Designing a minibinder against a DUF6378 domain-containing protein

The target is a DUF6378 domain-containing protein from Pseudoramibacter alactolyticus.

Target sequence: MKIYISQALSGKTAQEYLKERKEIIRQIRIKYGDATRIVGSYEKDKWETTDKAVFAPGWQDDPDCLKDYMKCERNNIEIVYEAPKAATAKEATEREKLLDETKMIVCGERDQQYGKPEDNFEKISKLWSYYLTYPISKGDVAMMMILLKVAREGEKHKHDNLVDIAGYAACAAECENYEDEEK

Starting binder sequence: MRELLDFIFDLHERRGLSREELLALVREVRDDFPDFTDEQAARIVEFLSSGDPTEEEFEEFLERLFS

Backbone model:
């Protein structure tokens, strides 16, 4: 099976387009099999030999993608649309930027280099339990660190407080005491 | 591999990528394939940067490079 990919190139970096291309190829091979051939943009006879064309999100606003669309219709090529990805349809929202930054911090090189934050919570939870004479879990430590950041945010807004709140919530999810009781 | 290198060729034809941009993209493809060397990556960048190769010339170059 031969599949042509039409991607809108305007408004993206070269690396963003390559990353999008890798993902589209991965999805094509899951859906249609690993032997699926991707048709090159300059391949001779592409409009005569292509079985399907996949159009990436944003294609409607790209003149080259519109030309590809007209060629597909003229040559009776089946058109399949890639589901829109939030980042490709719009500029990244502030919520997306925050979550991406948080992911880099909690899942990135720091976690490998300095150990996982929840491992330090084990030590903290033992110290706090002793001081309070009351059992404090690792998950409780994460929640109390979130409350510290809320208090700091109340004094003065700082972007890092929001990143830290999201990060401690992610660390709490790794603690066994915070599994859903209903689920 | 070839489909991603073909994509880089198409992107270069549309935008006129710098040597640095080409090298970054080709190295990103190389990182996914253990038999793809940095020397081969440098040769691809030089081939694309030093002229206006046709797609057919590029495919022939890749055949020789990875033979």
């Amino acid at each position: 099976m031969k599949i042509y990919i039409s991607q809108a190139l305007s408004g993206k970096t070269a690396q963003e387009y390559l990353k999008e291309r890798k993902e589209i190829i991965r999805q094509i091979r899951i859906k249609y099999g690993d032997a699926t051939r991707i048709v090159g943009s300059y391949e001779k006879d592409k409009w005569e030999t292509t079985d399907k064309a996949v159009f990436a999100p944003g294609w409607q606003d790209d003149p080259d993608c519109l030309k590809d669309y007209m060629k597909c219709e003229r040559n009776n090529i089946e058109i399949v649309y890639e589901a829109p990805k939030a980042a490709t349809a719009k500029e990244a929202t502030e919520r997306e930027k925050l979550l991406d930054e948080t992911k880099m911090i909690v899942c990135g090189e720091r976690d490998q280099q300095y150990g996982k934050p929840e491992d330090n919570f084990e030590k903290i939870s033992k110290l706090w339990s002793y001081y309070l004479t009351y059992p404090i879990s690792k998950g409780d430590v994460a929640m109390m660190m979130i409350l510290l950041k809320v208090a700091r945010e109340g004094e003065k807004h700082k972007h890092d407080n929001l990143v830290d709140i999201a990060g401690y919530a992610a660390c709490a999810a790794e603690c066994e005491n915070y599994e859903d009781e209903e689920k | 591999m070839r489909e991603l290198l073909d994509f880089i060729f198409d992107l270069h034809e549309r935008r006129g990528l710098s040597r640095e941009e080409l090298l970054a993209l080709v190295r990103e493809v190389r990182d996914d394939f253990p038999d793809f060397t940095d020397e081969q990556a440098a040769r691809i960048v030089e081939f694309l940067s030093s002229g206006d190769p046709t797609e057919e010339e590029f495919e022939e170059f890749l055949e020789r490079l990875f033979s």

All structures and outcomes here are computed rather than measured, so real binding may differ.

What happens if the starting binder takes the replacements E3Q, L25M, E28Q and D32S together?

Prediction: Computed binding goes down sharply. In the starting design, the binder's E3 forms a salt bridge with target R29, E28 and D32 pair with target K22, and L25 rests against target A14, Q15 and L18. The variant cannot be placed reliably, so its contacts are unknown. Losing the acids that face these positive residues is a plausible cause, but L25 changes too. The starting design remains the running best.

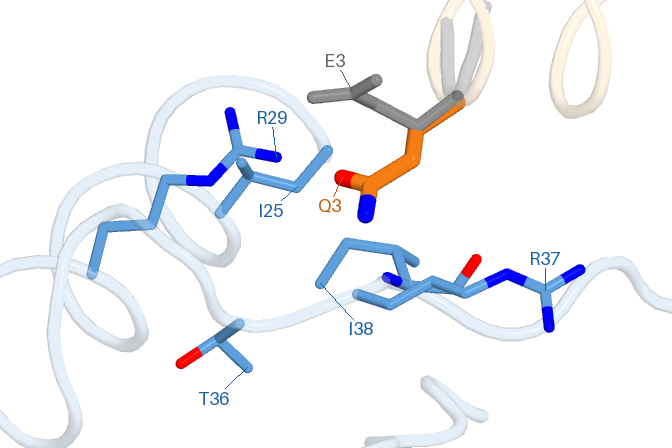
E3Q laid onto the earlier pose near target I25, R29 and I38, with the old side chain gray, the new one orange and target residues blue. Dashes in these pictures mark polar contacts in a single prediction; the discussion ignores those that don't recur across predictions.

How does the binder fare with D10N and L17V?

Prediction: It is predicted to bind worse, and its position becomes uncertain. Binder D10, in the first helix, hydrogen-bonds to target S41 and touches Y42, while L17, in a loop, only grazes target A14. Asparagine keeps the size of aspartate without its charge, which may weaken that hydrogen bond, though valine could also disturb the loop.

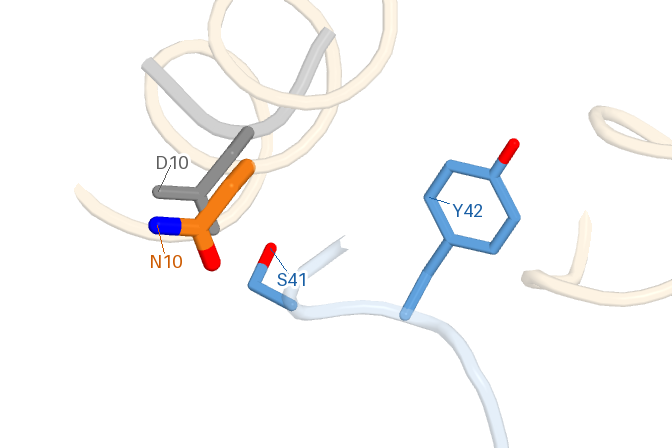
D10N beside target S41 and Y42.

What about F7W and F9L, both in the first helix?

Prediction: Computed binding goes down, with no dependable pose. Binder F7 nestles among target Q7, Y17, L18 and R21, and F9 leans on target Y42. Tryptophan may crowd the first site, or leucine may cover the tyrosine less well than a ring does. The pair is dropped.

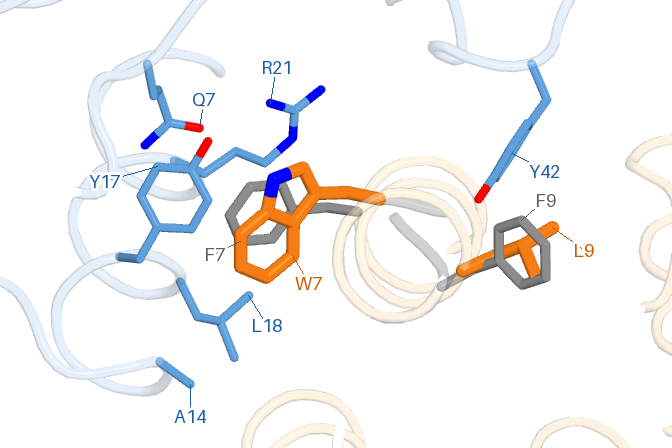
F7W and F9L with target Q7, Y17, L18, R21 and Y42.

Suppose the replacements are L11D and E55D. What follows?

Prediction: This design is also predicted to bind worse, and the model cannot settle on its placement. Binder L11 lies against target L9 and A14, a nonpolar patch where a charge would probably be costly to bury. E55, in the fourth helix, touches target Y42 and hydrogen-bonds to the backbone of E43, which a shorter aspartate might not reach.

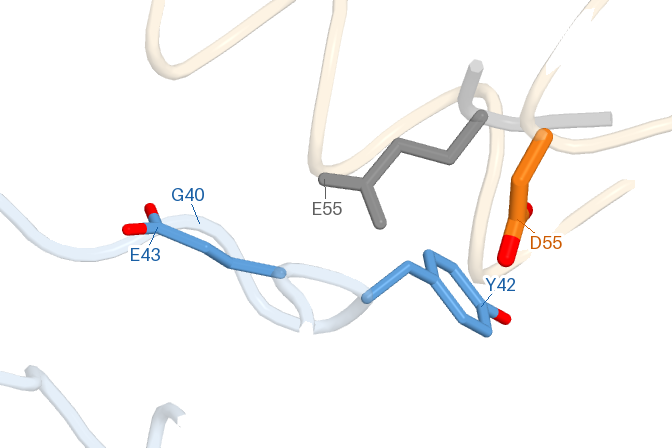
E55D laid onto the earlier pose near target Y42 and E43.

What does L25F do on its own?

Prediction: Computed binding goes down steeply, and no reliable pose remains. Leucine here, in the binder's second helix, fits against target A14, Q15 and L18. Phenylalanine is hydrophobic too, so the likely trouble is shape: a broad, rigid ring may not fit where a branched chain does.

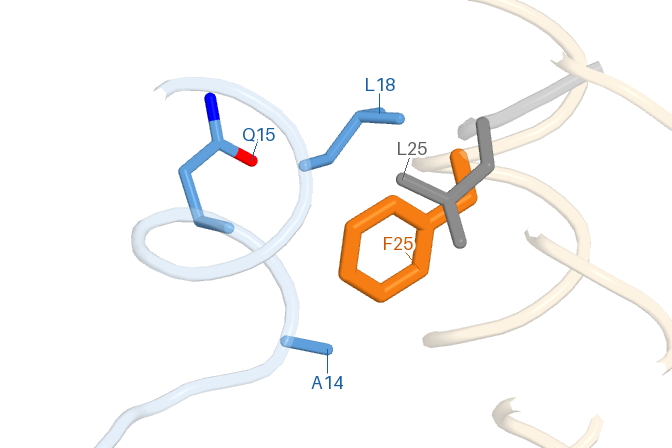
L25F facing target A14, Q15 and L18.

Where do E3A and E56Q leave the design?

Prediction: Computed binding stays about the same, but the binder adopts a different pose. Its E3 gives up the salt bridge to target R29 and the contact with I38, and the new alanine touches target Y42 instead. E56 loses its salt bridge to target K44. Because the pose changes, this says little about the value of those bridges in the original arrangement. Neither replacement is kept.

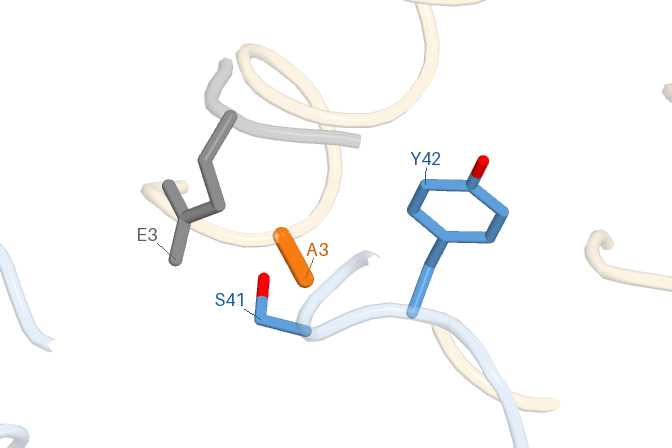
E3A near target S41 and Y42, with the old binder laid onto the new pose.

What is the effect of combining F7M, L11M, L25F and E56A?

Prediction: The binder is predicted to bind far worse, without a trustworthy placement. Its F7, L11 and L25 cover the target surface around A14 and L18, and E56 pairs with target K44. L25F alone already causes a large computed drop, so we learn little about the methionines or the alanine.

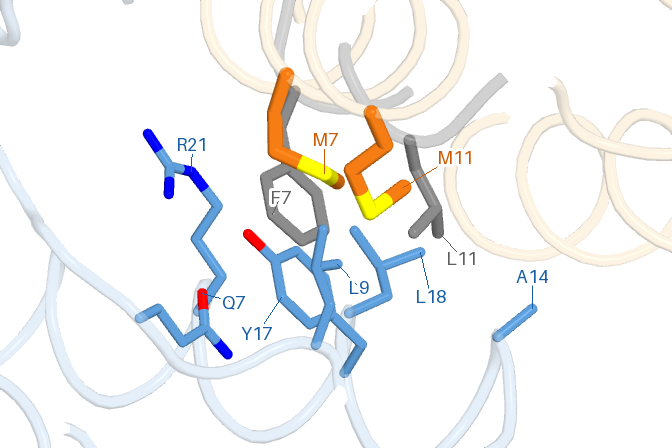
F7M and L11M near target L9, A14, Y17, L18 and R21.

And if the binder receives F33Y and E55F?

Prediction: Computed binding goes up, and this design becomes the running best. Binder position 33, in a loop, makes no lasting contact with the target before or after. F55 gives up glutamate's hydrogen bond to the backbone of target E43 but stays against Y42. Elsewhere, binder L4 gains a contact with target I25, and D10 rests less closely on S41. A ring against the tyrosine is an appealing explanation, although F33Y could contribute through the binder's own fold.

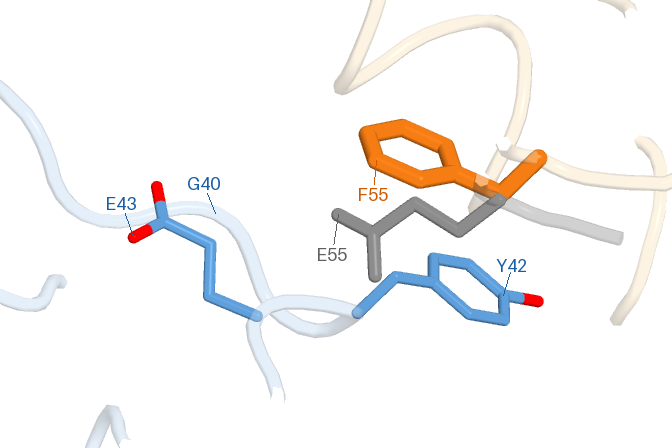
E55F beside target Y42 and E43.

With Y33 and F55 carried forward, what comes of D10S, L11F, L25N and D32N?

Prediction: The variant is predicted to bind worse, and its pose is unresolved. The replacements shorten the binder's link to target S41, put a ring beside target A14 and Y17, set a polar amide against target L18 and remove a charge paired with target K22. Any of these could be responsible.

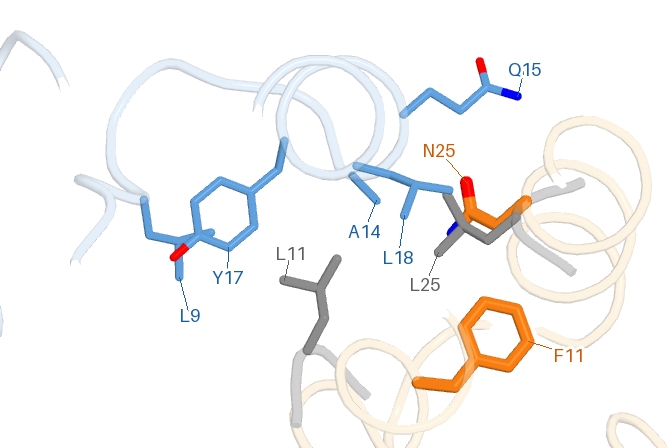
L25N and L11F laid onto the earlier pose near target L9, A14, Y17 and L18.

Does D6E change anything?

Prediction: Computed binding holds about level. Neither acid at this position in the first helix engages the target consistently, so the extra length has little to act on. Binder I8 picks up a contact with target L18, to no clear benefit, and D6 stays.

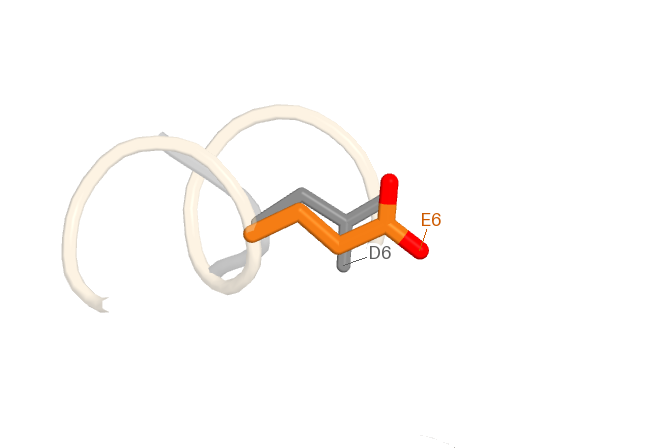
D6E, with no target residue close enough to be drawn.

How do R15K and E28A compare with the running best?

Prediction: The design is predicted to bind about as well. Binder R15 hydrogen-bonds to the backbone of target L9 and K12; lysine keeps the bond to L9 and touches Y17. A28 loses glutamate's salt bridge with target K22 and its contacts with L18 and K19, though its backbone hydrogen-bonds to K22. That bridge seems dispensable, perhaps because binder D32 can serve the same lysine. The pair is not adopted.

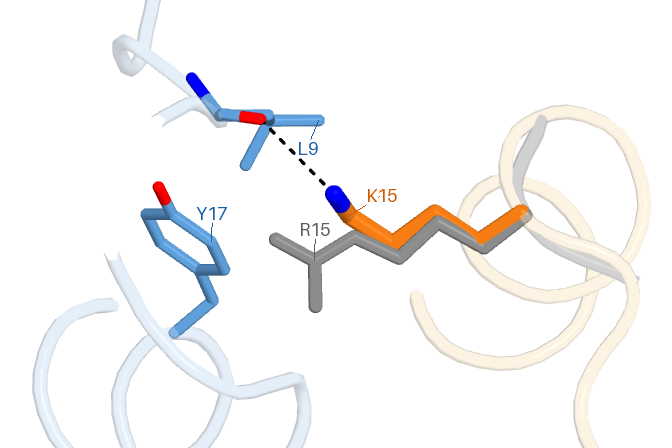
R15K near target L9 and Y17, with the old binder laid onto the new pose.

What if R15E reverses the charge at binder position 15?

Prediction: Again, computed binding hardly moves. Arginine's hydrogen bonds to the target backbone disappear, and glutamate only brushes target A14 and Y17. Those bonds apparently add little, possibly because water can satisfy the same groups. R15 stays.

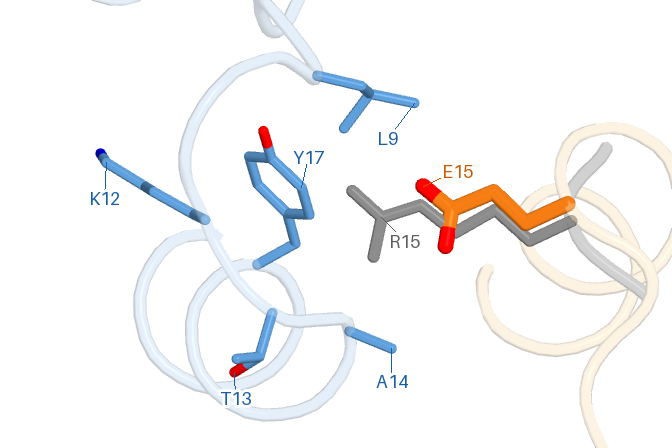
R15E near target L9, K12, A14 and Y17.

What results from lengthening another acid, with D10E?

Prediction: The design is predicted to bind far better and becomes the running best. Binder E10 keeps aspartate's hydrogen bond to target S41 and its contact with Y42, and now also lies snugly against S41. Binder R14 gains a contact with target D64, while L11 loses one with A14. The extra methylene may let the acid reach its partner more comfortably, though these modest contact changes do not fully explain so large a gain.

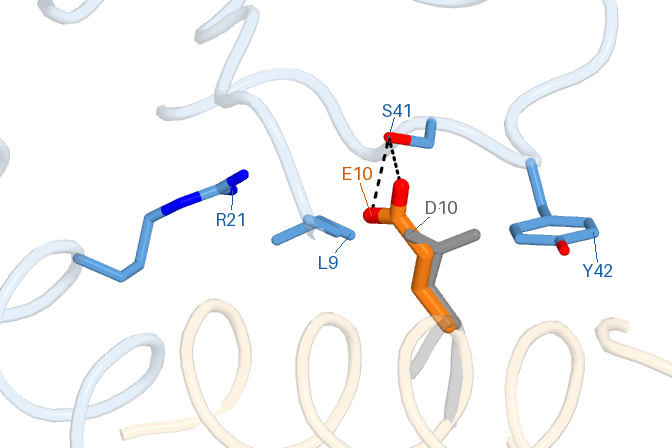
D10E among target L9, R21, S41 and Y42, with the old binder laid onto the new pose.

Starting now from E10, what do E10V and P34E bring?

Prediction: Computed binding goes down. Valine still touches target Y42 but cannot hydrogen-bond to S41. Binder E3 also loses contact with target I38, and E13 with Y42. Loop position 34 stays clear of the target either way. Losing the acid at position 10 is the likelier cause, although removing a proline could loosen the binder. E10 and P34 are retained.

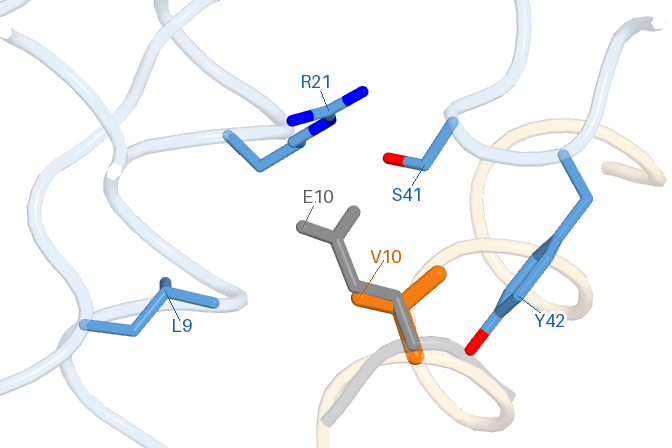
E10V near target R21, S41 and Y42.

How does a nonpolar side chain at binder position 15, R15M, perform?

Prediction: There is no appreciable change in computed binding. Methionine trades arginine's hydrogen bond to the backbone of target K12 for a contact with A14. Positive, negative and nonpolar side chains all appear to be tolerated here, and the running best keeps R15.

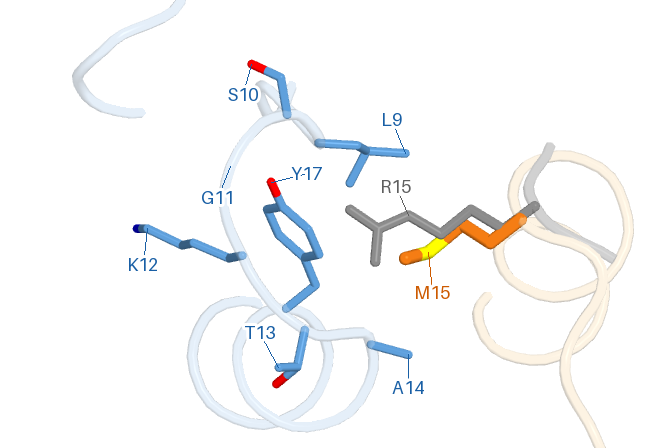
R15M near target L9, K12, A14 and Y17.

What happens with R2M, F7V, V26A and E28M together?

Prediction: This design is predicted to bind better and takes over as the running best. Binder positions 2 and 26 make no persistent target contact before or after. V7 keeps phenylalanine's contacts with target Y17, L18 and R21 but loses L9. M28 stays against target L18 and K19, adds Q15, and swaps the salt bridge with K22 for a backbone hydrogen bond. Binder R14 loses a contact with target D64, and V29 one with L18. Meanwhile, binder E10 gains a hydrogen bond to target Y17 and a salt bridge with R21. The smaller valine may make room for this, but no replacement can be credited separately.

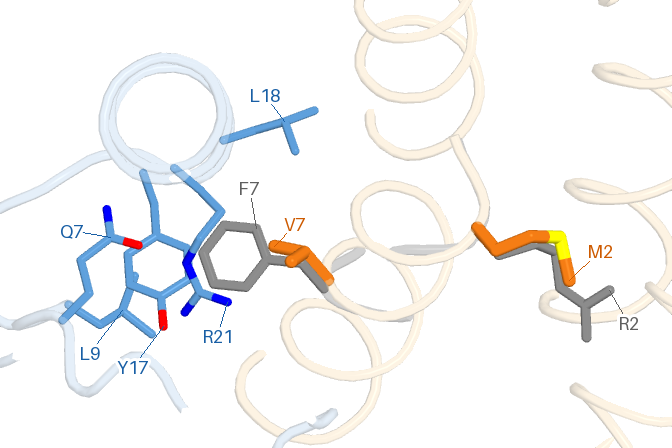
F7V and R2M, with target Q7, L9, Y17, L18 and R21.

That last design is the best overall and is predicted to bind far better than the start, with a confidently modelled interface. It carries R2M, F7V, D10E, V26A, E28M, F33Y and E55F.

Final binder sequence: MMELLDVIFELHERRGLSREELLALARMVRDDYPDFTDEQAARIVEFLSSGDPTFEEFEEFLERLFS

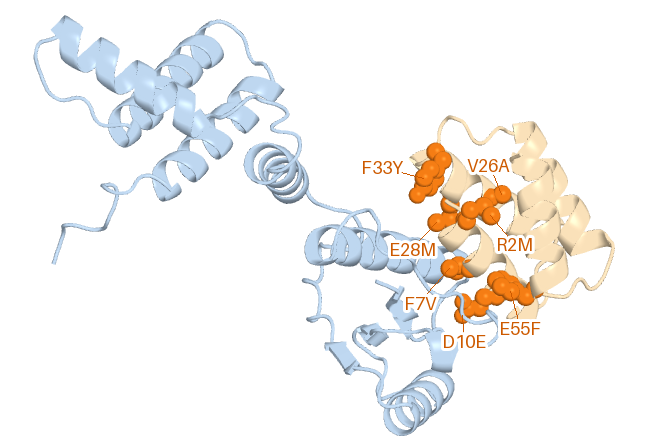
The final complex, with the target pale blue, the binder pale orange and side chains that differ from the start as orange spheres.

What, then, does this target want from a binder?

The predictions most clearly favor glutamate at binder position 10, where it finally reaches target Y17, R21, S41 and Y42. They also favor modestly sized hydrophobic side chains over the target helix that carries A14, Y17 and L18: binder L4, V7, L11, L25 and M28. Binder F9 and F55 supply rings against target Y42. Around this core, binder E3, D32 and R14 pair with target R29, K22 and D64 respectively, although none is tested alone. Binder position 15 accepts varied chemistry, and position 6 takes either acid.

The clearest thing to avoid is phenylalanine at binder position 25. With less certainty, because they come in combinations, the predictions also disfavor asparagine, serine or valine at position 10, tryptophan at 7, aspartate at 11, and removing the acids that face target K22 and R29 all at once.